The target was an E3 UFM1-protein ligase 1-like N-terminal domain-containing protein from rosids.

Target sequence: MVVHVQLRDEILAKVRKLGRVSLIDLADATAVDLYHVEKQARPIFVDDAGLMLIQGEIISQWYWDNIAEEINERLQEYCHIALAEIASQLQVGSELVASILEARLGKLVKGRLEGGQLYTPAYVARVTAMVGGAARGITVAA

Starting minibinder sequence: MREAIERREDLLAIYGRGARGYRERARESGDEREAEEFRQASRKYLSLWFKTLLEYFELKEAAQ

Backbone model:
Amino acid sequence: MVVHVQLRDEILAKVRKLGRVSLIDLADATAVDLYHVEKQARPIFVDDAGLMLIQGEIISQWYWDNIAEEINERLQEYCHIALAEIASQLQVGSELVASILEARLGKLVKGRLEGGQLYTPAYVARVTAMVGGAARGITVAA
Amino acid sequence: MREAIERREDLLAIYGRGARGYRERARESGDEREAEEFRQASRKYLSLWFKTLLEYFELKEAAQ
Repeated sequence: MVVHVQLRDEILAKVRKLGRVSLIDLADATAVDLYHVEKQARPIFVDDAGLMLIQGEIISQWYWDNIAEEINERLQEYCHIALAEIASQLQVGSELVASILEARLGKLVKGRLEGGQLYTPAYVARVTAMVGGAARGITVAA
Repeated sequence: MREAIERREDLLAIYGRGARGYRERARESGDEREAEEFRQASRKYLSLWFKTLLEYFELKEAAQ
């Protein structure tokens, strides 16, 4: 009983502090088997819609909001980003990243997401102008 | 080292709070000039947060 209460409080504290907690890492650090850690974690995210349990991790919506905003800053600077690179850096699956960013398109992320690529209208316009110019022979004048 | 990992955890908390706090202040502001100042502050903390996050993952992977 006491061990279960202390573990739940530690999970809550870590997710509030860091936005993301690995239940596997926590199980190892506390010498409590993963089954019991996961059992203590389930009521936490049922009680708080701002949390999700994914593949042995509890992750907050604010963690993903921060990620989305940073990705948008980079997107506006570079005009396109491959989601696979982001997923690798964050040590999560590409499908999860795509889902998280898709939910935030038009809000925190100003761009389009297709085929694992995130890009801006400016990128599309630039590529379209380059193709149109080449097709019309505009580049011959240069 | 575990000390380097714990230091990054503390920084993530500080920078993450800064990013979220200024984001909320910008959203609540009725003055566009003030809101932009808050957004700029939020972006500075966000950049530090993300940099620290990647360092944190590198340290945790090396500690395996």

All structures and binding outcomes described here were predicted by computation, and none was measured in an assay.

The Arg20Glu+Trp49Phe variant was predicted to bind far more weakly than its parent, the starting design. Binder Arg20, on helix 1, had rested against target Trp62, and binder Trp49, on helix 2, had covered target Tyr63, Asn66 and Ile67. The variant could not be placed reliably on the target, so the charge reversal, the smaller ring or both may have been responsible.

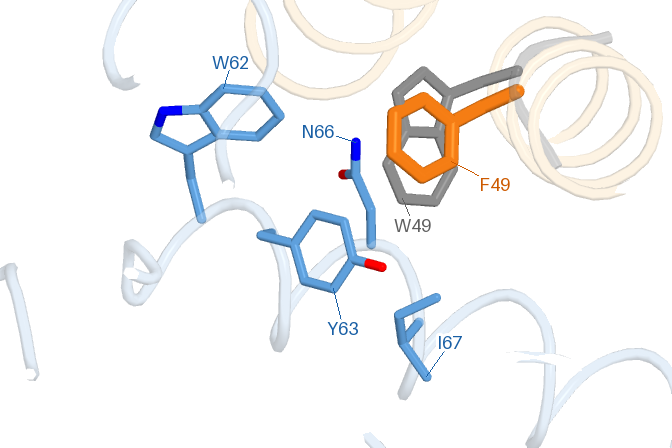
Trp49Phe laid onto the parent's pose, with the old side chain gray, the new one orange, and target Trp62, Tyr63, Asn66 and Ile67 blue. Throughout, dashed lines are the polar contacts of just the one model drawn; the description keeps to bonds found in a majority of the models.

Introduced into the same parent, Asp10Ala+Lys60Val severely impaired predicted binding. Binder Asp10 had formed a salt bridge with target Lys17, and binder Lys60 another with target Asp25. Neither replacement carried a charge, and no dependable complex emerged, suggesting that at least one of these pairings helped to orient the starting design.

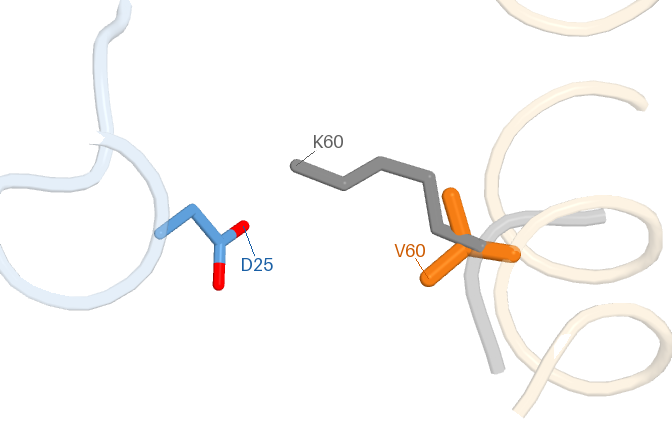
Lys60Val superimposed on the parent's pose, beside target Asp25.

The binder carrying Phe57Leu+Glu61Lys outperformed the parent in predicted binding and became the new parent. Binder Phe57 had lain against target Arg20, Leu90 and Gln91. Leucine gave up the arginine contact, stayed on Leu90 and made a backbone hydrogen bond to Gln91, while binder Trp49 gained contact with target Trp62. Binder position 61 only grazed Gln91 before and after. The smaller leucine may have let helix 2 settle better, though an effect of the charge reversal could not be excluded.

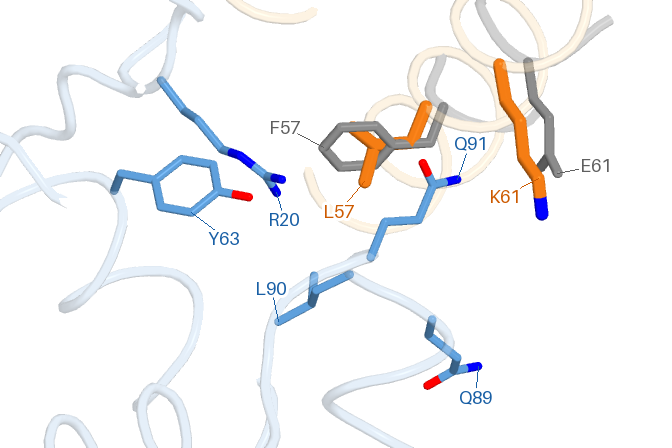
Phe57Leu+Glu61Lys with target Arg20, Tyr63, Gln89, Leu90 and Gln91.

Modelled with the target, the Ser47Val+Leu53Tyr variant appeared to be a much weaker binder and was dropped. Binder Leu53 had packed against target Tyr63, whereas binder Ser47 had hardly reached target Glu70. A rigid tyrosine ring may have been too large for the leucine's place, but the variant's position was too uncertain to show this.

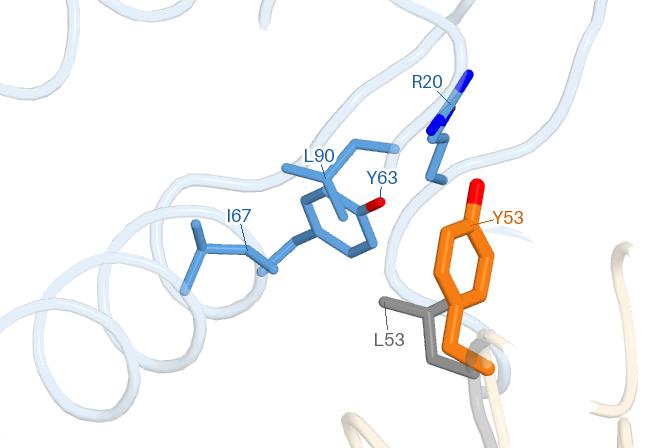
Leu53Tyr overlaid on the parent's pose, with target Arg20, Tyr63, Ile67 and Leu90.

The Leu46Tyr+Leu57Thr substitutions reduced predicted binding and were not kept. Binder Leu46 had touched target Asn66, Glu69 and Glu70, and tyrosine lost the last of these despite its greater size. Binder Thr57 lay against target Gln91 but lacked the leucine's backbone hydrogen bond and its contact with target Leu90. Binder Leu53 now reached Leu90, apparently without making up the difference.

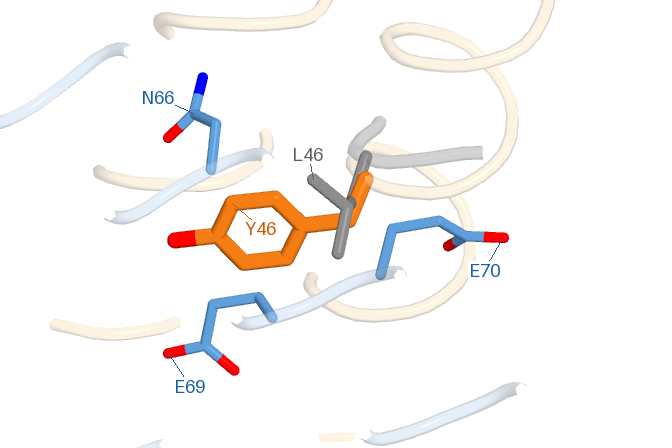
Leu46Tyr beside target Asn66, Glu69 and Glu70.

With Arg43Leu+Leu46Phe, the binder fell far short of the parent in computed binding. In the parent, binder Arg43 lay along target Glu73 and formed a salt bridge with it, which leucine could not do. Phenylalanine at binder position 46 meant a large nonpolar ring facing target Asn66, Glu69 and Glu70. Both substitutions seemed ill suited to this acidic surface, although no trustworthy complex was obtained.

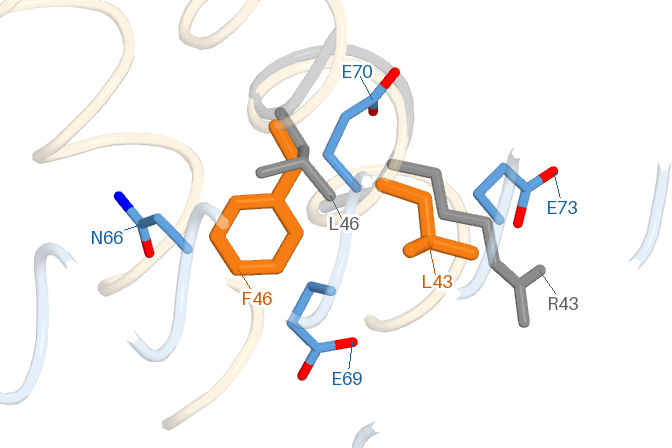
Arg43Leu+Leu46Phe with target Asn66, Glu69, Glu70 and Glu73.

The Leu12Val+Leu54Ala variant was modelled as a weaker binder, leaving the parent in place. Binder Val12 still met target Leu18, but binder Ala54 scarcely reached target Gln89, where leucine had packed, and binder Trp49 lost target Trp62. Binder Glu9 gained salt bridges to target Lys14 and Lys17. Exposed charge pairs often contribute little in water, which may explain why they did not offset the reduced packing.

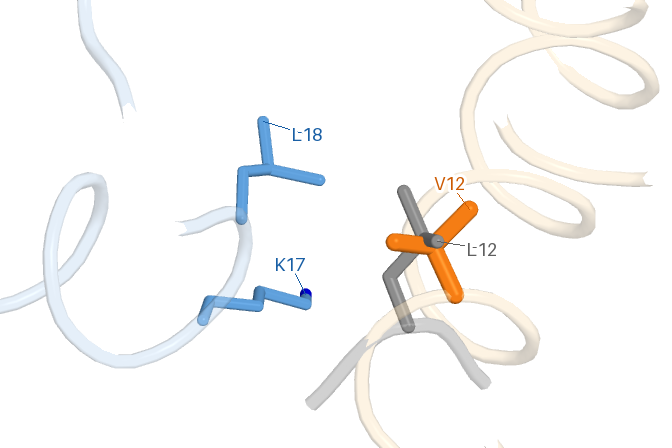
Leu12Val near target Lys17 and Leu18.

Swapped into the parent, Ala13Gly+Leu46Ala strengthened predicted binding, and this variant became the parent. Both side chains gave up contact: binder Gly13 only brushed target Lys17, where alanine had packed, and binder Ala46 kept target Glu69 while releasing Asn66 and Glu70. The gains lay elsewhere, as binder Arg23 settled against target Asp65 and Leu108 and binder Ser42 formed a hydrogen bond to target Glu69. Removing bulk plausibly let these neighbours approach more closely, but neither substitution was tested alone.

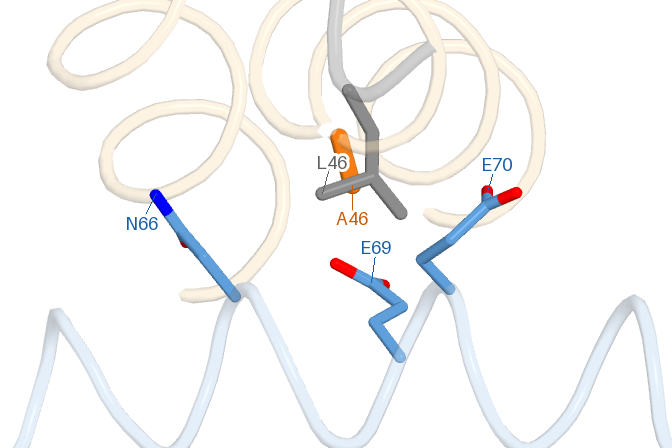
Leu46Ala facing target Asn66, Glu69 and Glu70.

The Ala19Leu+Phe50Tyr variant was predicted to bind much more weakly than this new parent. Binder Leu19 filled out a marginal contact with target Asn66, while binder Tyr50 kept target Ile67 and Glu70 but lost Ile71 and Arg74. The recently acquired contacts of binder Arg23 and Ser42 vanished, although binder Leu53 and Lys61 gained packing on target Ile67 and Gln91, respectively. The leucine may have propped the helices apart, or the hydroxyl may have suited a partly hydrophobic site poorly.

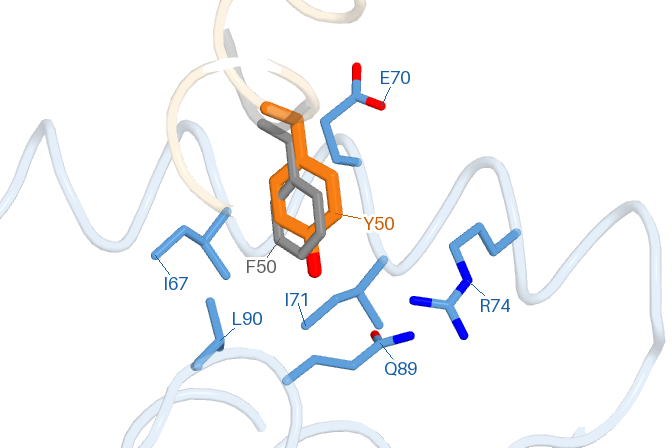
Phe50Tyr among target Ile67, Glu70, Ile71, Arg74, Gln89 and Leu90.

Introducing Arg23Gln+Arg39Ile sharply lowered computed binding. Binder Arg23 had combined packing on target Asp65 and Leu108 with a hydrogen bond to Asn66 and a salt bridge to Glu69, whereas binder Arg39 had only skimmed that glutamate. This made Arg23 the likelier loss, but both substitutions removed positive charge near an acidic patch, and the variant had no convincing binding mode to inspect.

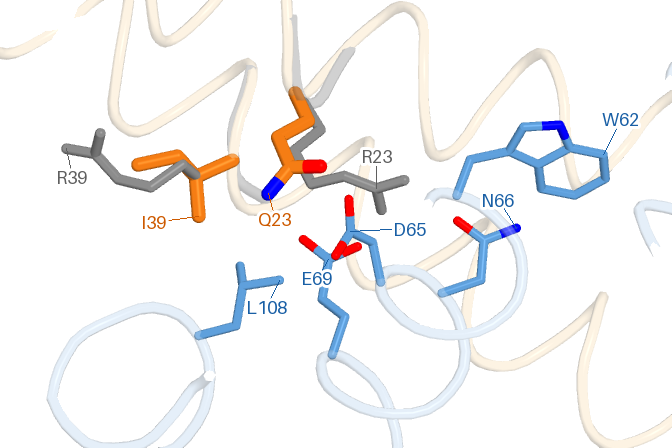
Arg23Gln+Arg39Ile laid onto the parent's pose, with target Trp62, Asp65, Asn66, Glu69 and Leu108.

The binder carrying Ala19Leu+Leu57Gln trailed the parent by a wide margin in predicted binding. Binder Gln57 preserved the backbone hydrogen bond to target Gln91 but lost the hydrophobic contact with target Leu90. Binder Leu19 again pressed on target Asn66, and again binder Arg23 left target Asp65 and Leu108 while binder Ser42 lost its bond to target Glu69. The repetition pointed to Leu19 as a source of that rearrangement, without establishing its share of the decline.

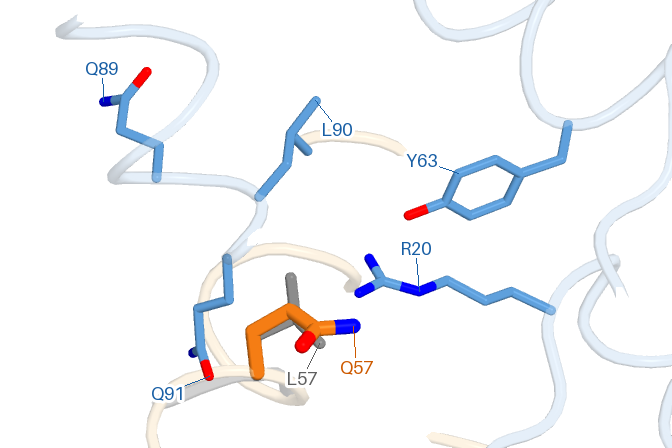
Leu57Gln with target Arg20, Tyr63, Gln89, Leu90 and Gln91.

The Glu9Asp+Lys61Ala variant came out as a far weaker binder in the model. Binder Asp9 still touched target Leu18, and binder position 61 stayed at the fringe of target Gln91. Elsewhere, binder Leu12 lost target Leu18 and binder Trp49 lost target Trp62, while binder Phe50 gained target Leu90. The binder may have shifted, but the contacts at the substituted positions did not explain so large a decline.

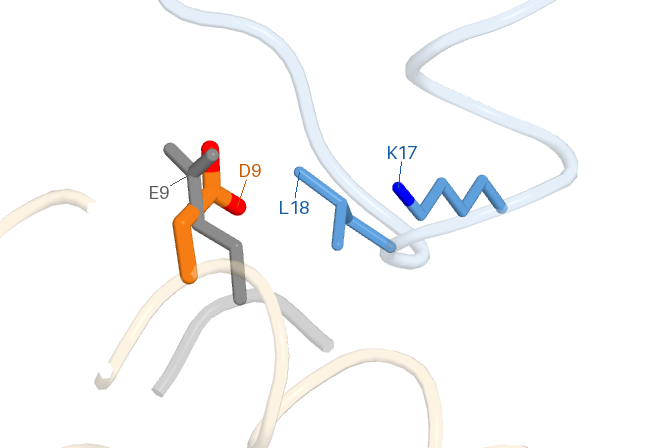
Glu9Asp next to target Lys17 and Leu18.

Placed in the parent, Ala46Gly+Leu54Phe weakened predicted binding. Binder Phe54 kept target Gln89 and extended to Leu90, but binder Gly46 lost target Glu69 and only grazed Glu70. Binder Ser42 also lost its hydrogen bond, and binder Arg23 parted from target Leu108. The alanine methyl may have supplied useful packing as well as helix stability, though the larger ring at position 54 could also have been costly.

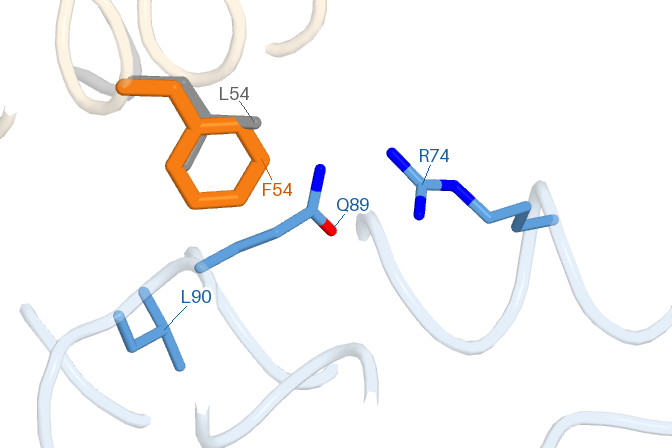
Leu54Phe beside target Arg74, Gln89 and Leu90.

With Asp10Tyr+Trp49Tyr, the binder was expected to bind far less well than the parent. Binder Tyr10 forfeited the salt bridge to target Lys17 and found no lasting partner. Binder Tyr49 retained target Trp62, Tyr63 and Asn66 and hydrogen bonded to the backbone of target Leu18, but no longer covered Ile67. Binder Gly16 added a backbone hydrogen bond to target Asn66. The new polar contacts apparently could not replace the lost charge pair and hydrophobic coverage.

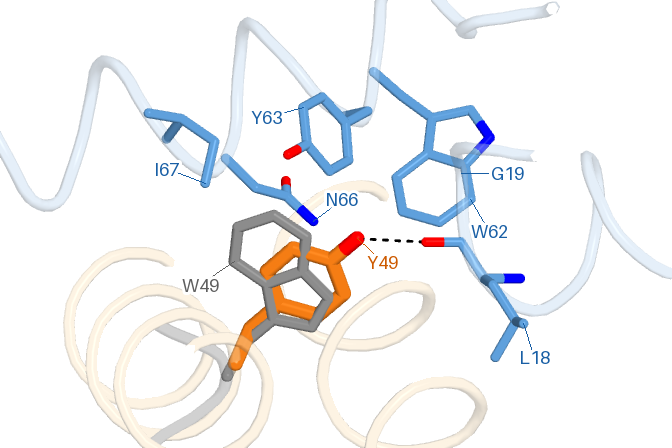
Trp49Tyr among target Leu18, Gly19, Trp62, Tyr63, Asn66 and Ile67.

The Ala46Phe+Tyr56Met variant was computed to be a much weaker binder. Binder Ala46 had sat against target Glu69, while binder Tyr56 had made only glancing contact with target Leu18. As with the earlier phenylalanine at position 46, no reliable arrangement of the two proteins was found. Crowding there was a reasonable inference, although a second substitution accompanied the ring each time.

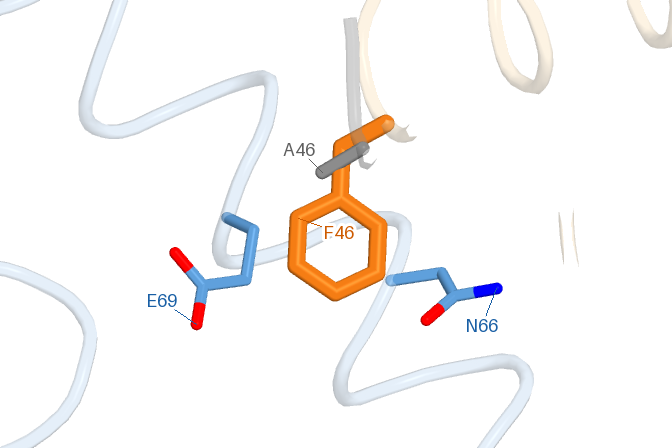
Ala46Phe near target Asn66 and Glu69.

The Ser42Lys+Lys60Arg substitutions diminished modelled binding. Binder Lys42 replaced the serine's hydrogen bond to target Glu69 with a salt bridge. Binder Lys60 had hardly touched target Asp25 in this parent, whereas arginine bridged to target Asp25 and Glu57 but also approached the positive charge of target Arg20. Binder Arg23 lost target Asp65 and Leu108, and binder Phe50 lost target Arg74. Repulsion and these losses may have outweighed both the new salt bridges and some added packing by binder Leu53 and Lys61.

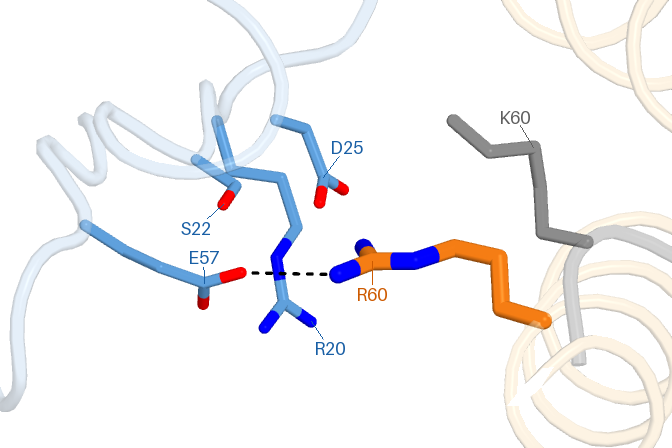
Lys60Arg with target Arg20, Ser22, Asp25 and Glu57.

The binder carrying Leu12Pro+Phe50Tyr greatly underperformed the parent in predicted binding. Binder Pro12 lost the contact with target Leu18 and, lacking a backbone amide hydrogen, probably disturbed helix 1. Binder Tyr50 this time kept target Glu70 and Ile71, reached Leu90 and hydrogen bonded to Gln89, but left Ile67 and Arg74. In neither variant containing it did this tyrosine reproduce the phenylalanine's coverage of the target isoleucines.

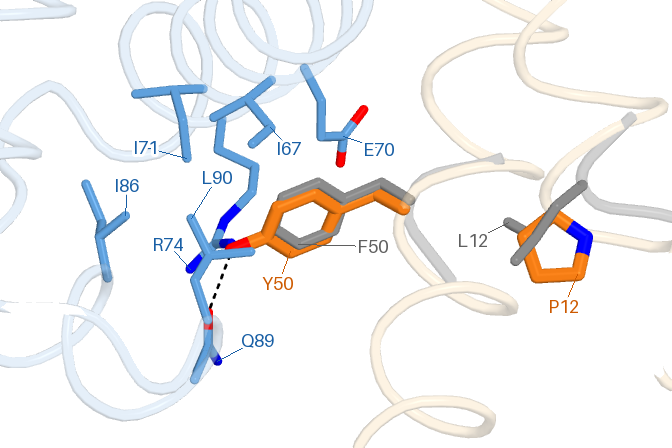
Leu12Pro+Phe50Tyr with target Ile67, Glu70, Ile71, Arg74, Gln89 and Leu90.

Modelled in complex, the Trp49Thr+Phe50Trp variant appeared to bind far more weakly. Binder Thr49 held only target Tyr63, giving up Trp62, Asn66 and Ile67. Binder Trp50 kept all the phenylalanine's partners and added target Gln89 and Leu90, while binder Arg23 lost target Leu108. The larger ring at position 50 seemingly could not compensate for the one removed next door, and may have brought strain of its own.

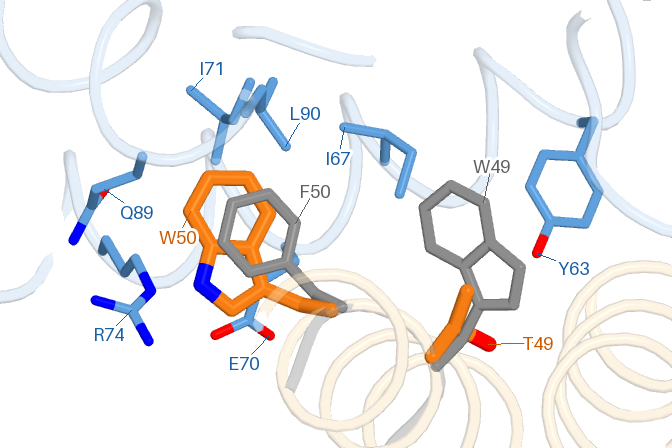
Trp49Thr+Phe50Trp among target Tyr63, Ile67, Glu70, Ile71, Arg74, Gln89 and Leu90.

The best design overall carried Ala13Gly+Leu46Ala+Phe57Leu+Glu61Lys. It was predicted to bind far better than the starting design, and its interface was modelled with confidence.

Final sequence: MREAIERREDLLGIYGRGARGYRERARESGDEREAEEFRQASRKYASLWFKTLLEYLELKKAAQ

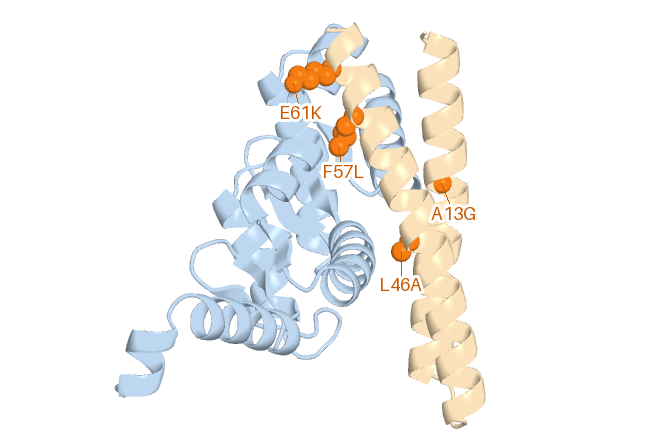
The whole final complex, with the target pale blue, the binder pale orange and the side chains changed by Ala13Gly+Leu46Ala+Phe57Leu+Glu61Lys as orange spheres.

Because substitutions came in pairs, preferences at single positions remained inferences. The predictions favored a hydrophobic face on binder helix 2, centred on a tryptophan at 49 over target Trp62, Tyr63, Asn66 and Ile67 and a phenylalanine at 50 against target Ile67, Glu70, Ile71 and Arg74. Leucines at binder positions 53, 54 and 57 continued that face onto target Tyr63, Gln89 and Leu90, respectively, with a backbone hydrogen bond from 57 to target Gln91.

Along the target's acidic stretch, they favored arginines at binder positions 23 and 43, paired with target Glu69 and Glu73, a small hydrogen-bonding serine at 42 and an alanine at 46. On helix 1, the preferred design kept Glu9 and Leu12 against target Leu18, Asp10 paired with target Lys17, and Arg20 on target Trp62.

The predictions disfavored binders with an aromatic ring or glycine at 46, leucine at 19, a smaller residue at 49, tyrosine at 50 or 53, a polar residue at 57, proline at 12, or no charge at 10, 23 or 43. Extra salt bridges and hydrogen bonds did not improve predicted binding when established packing was lost along with them.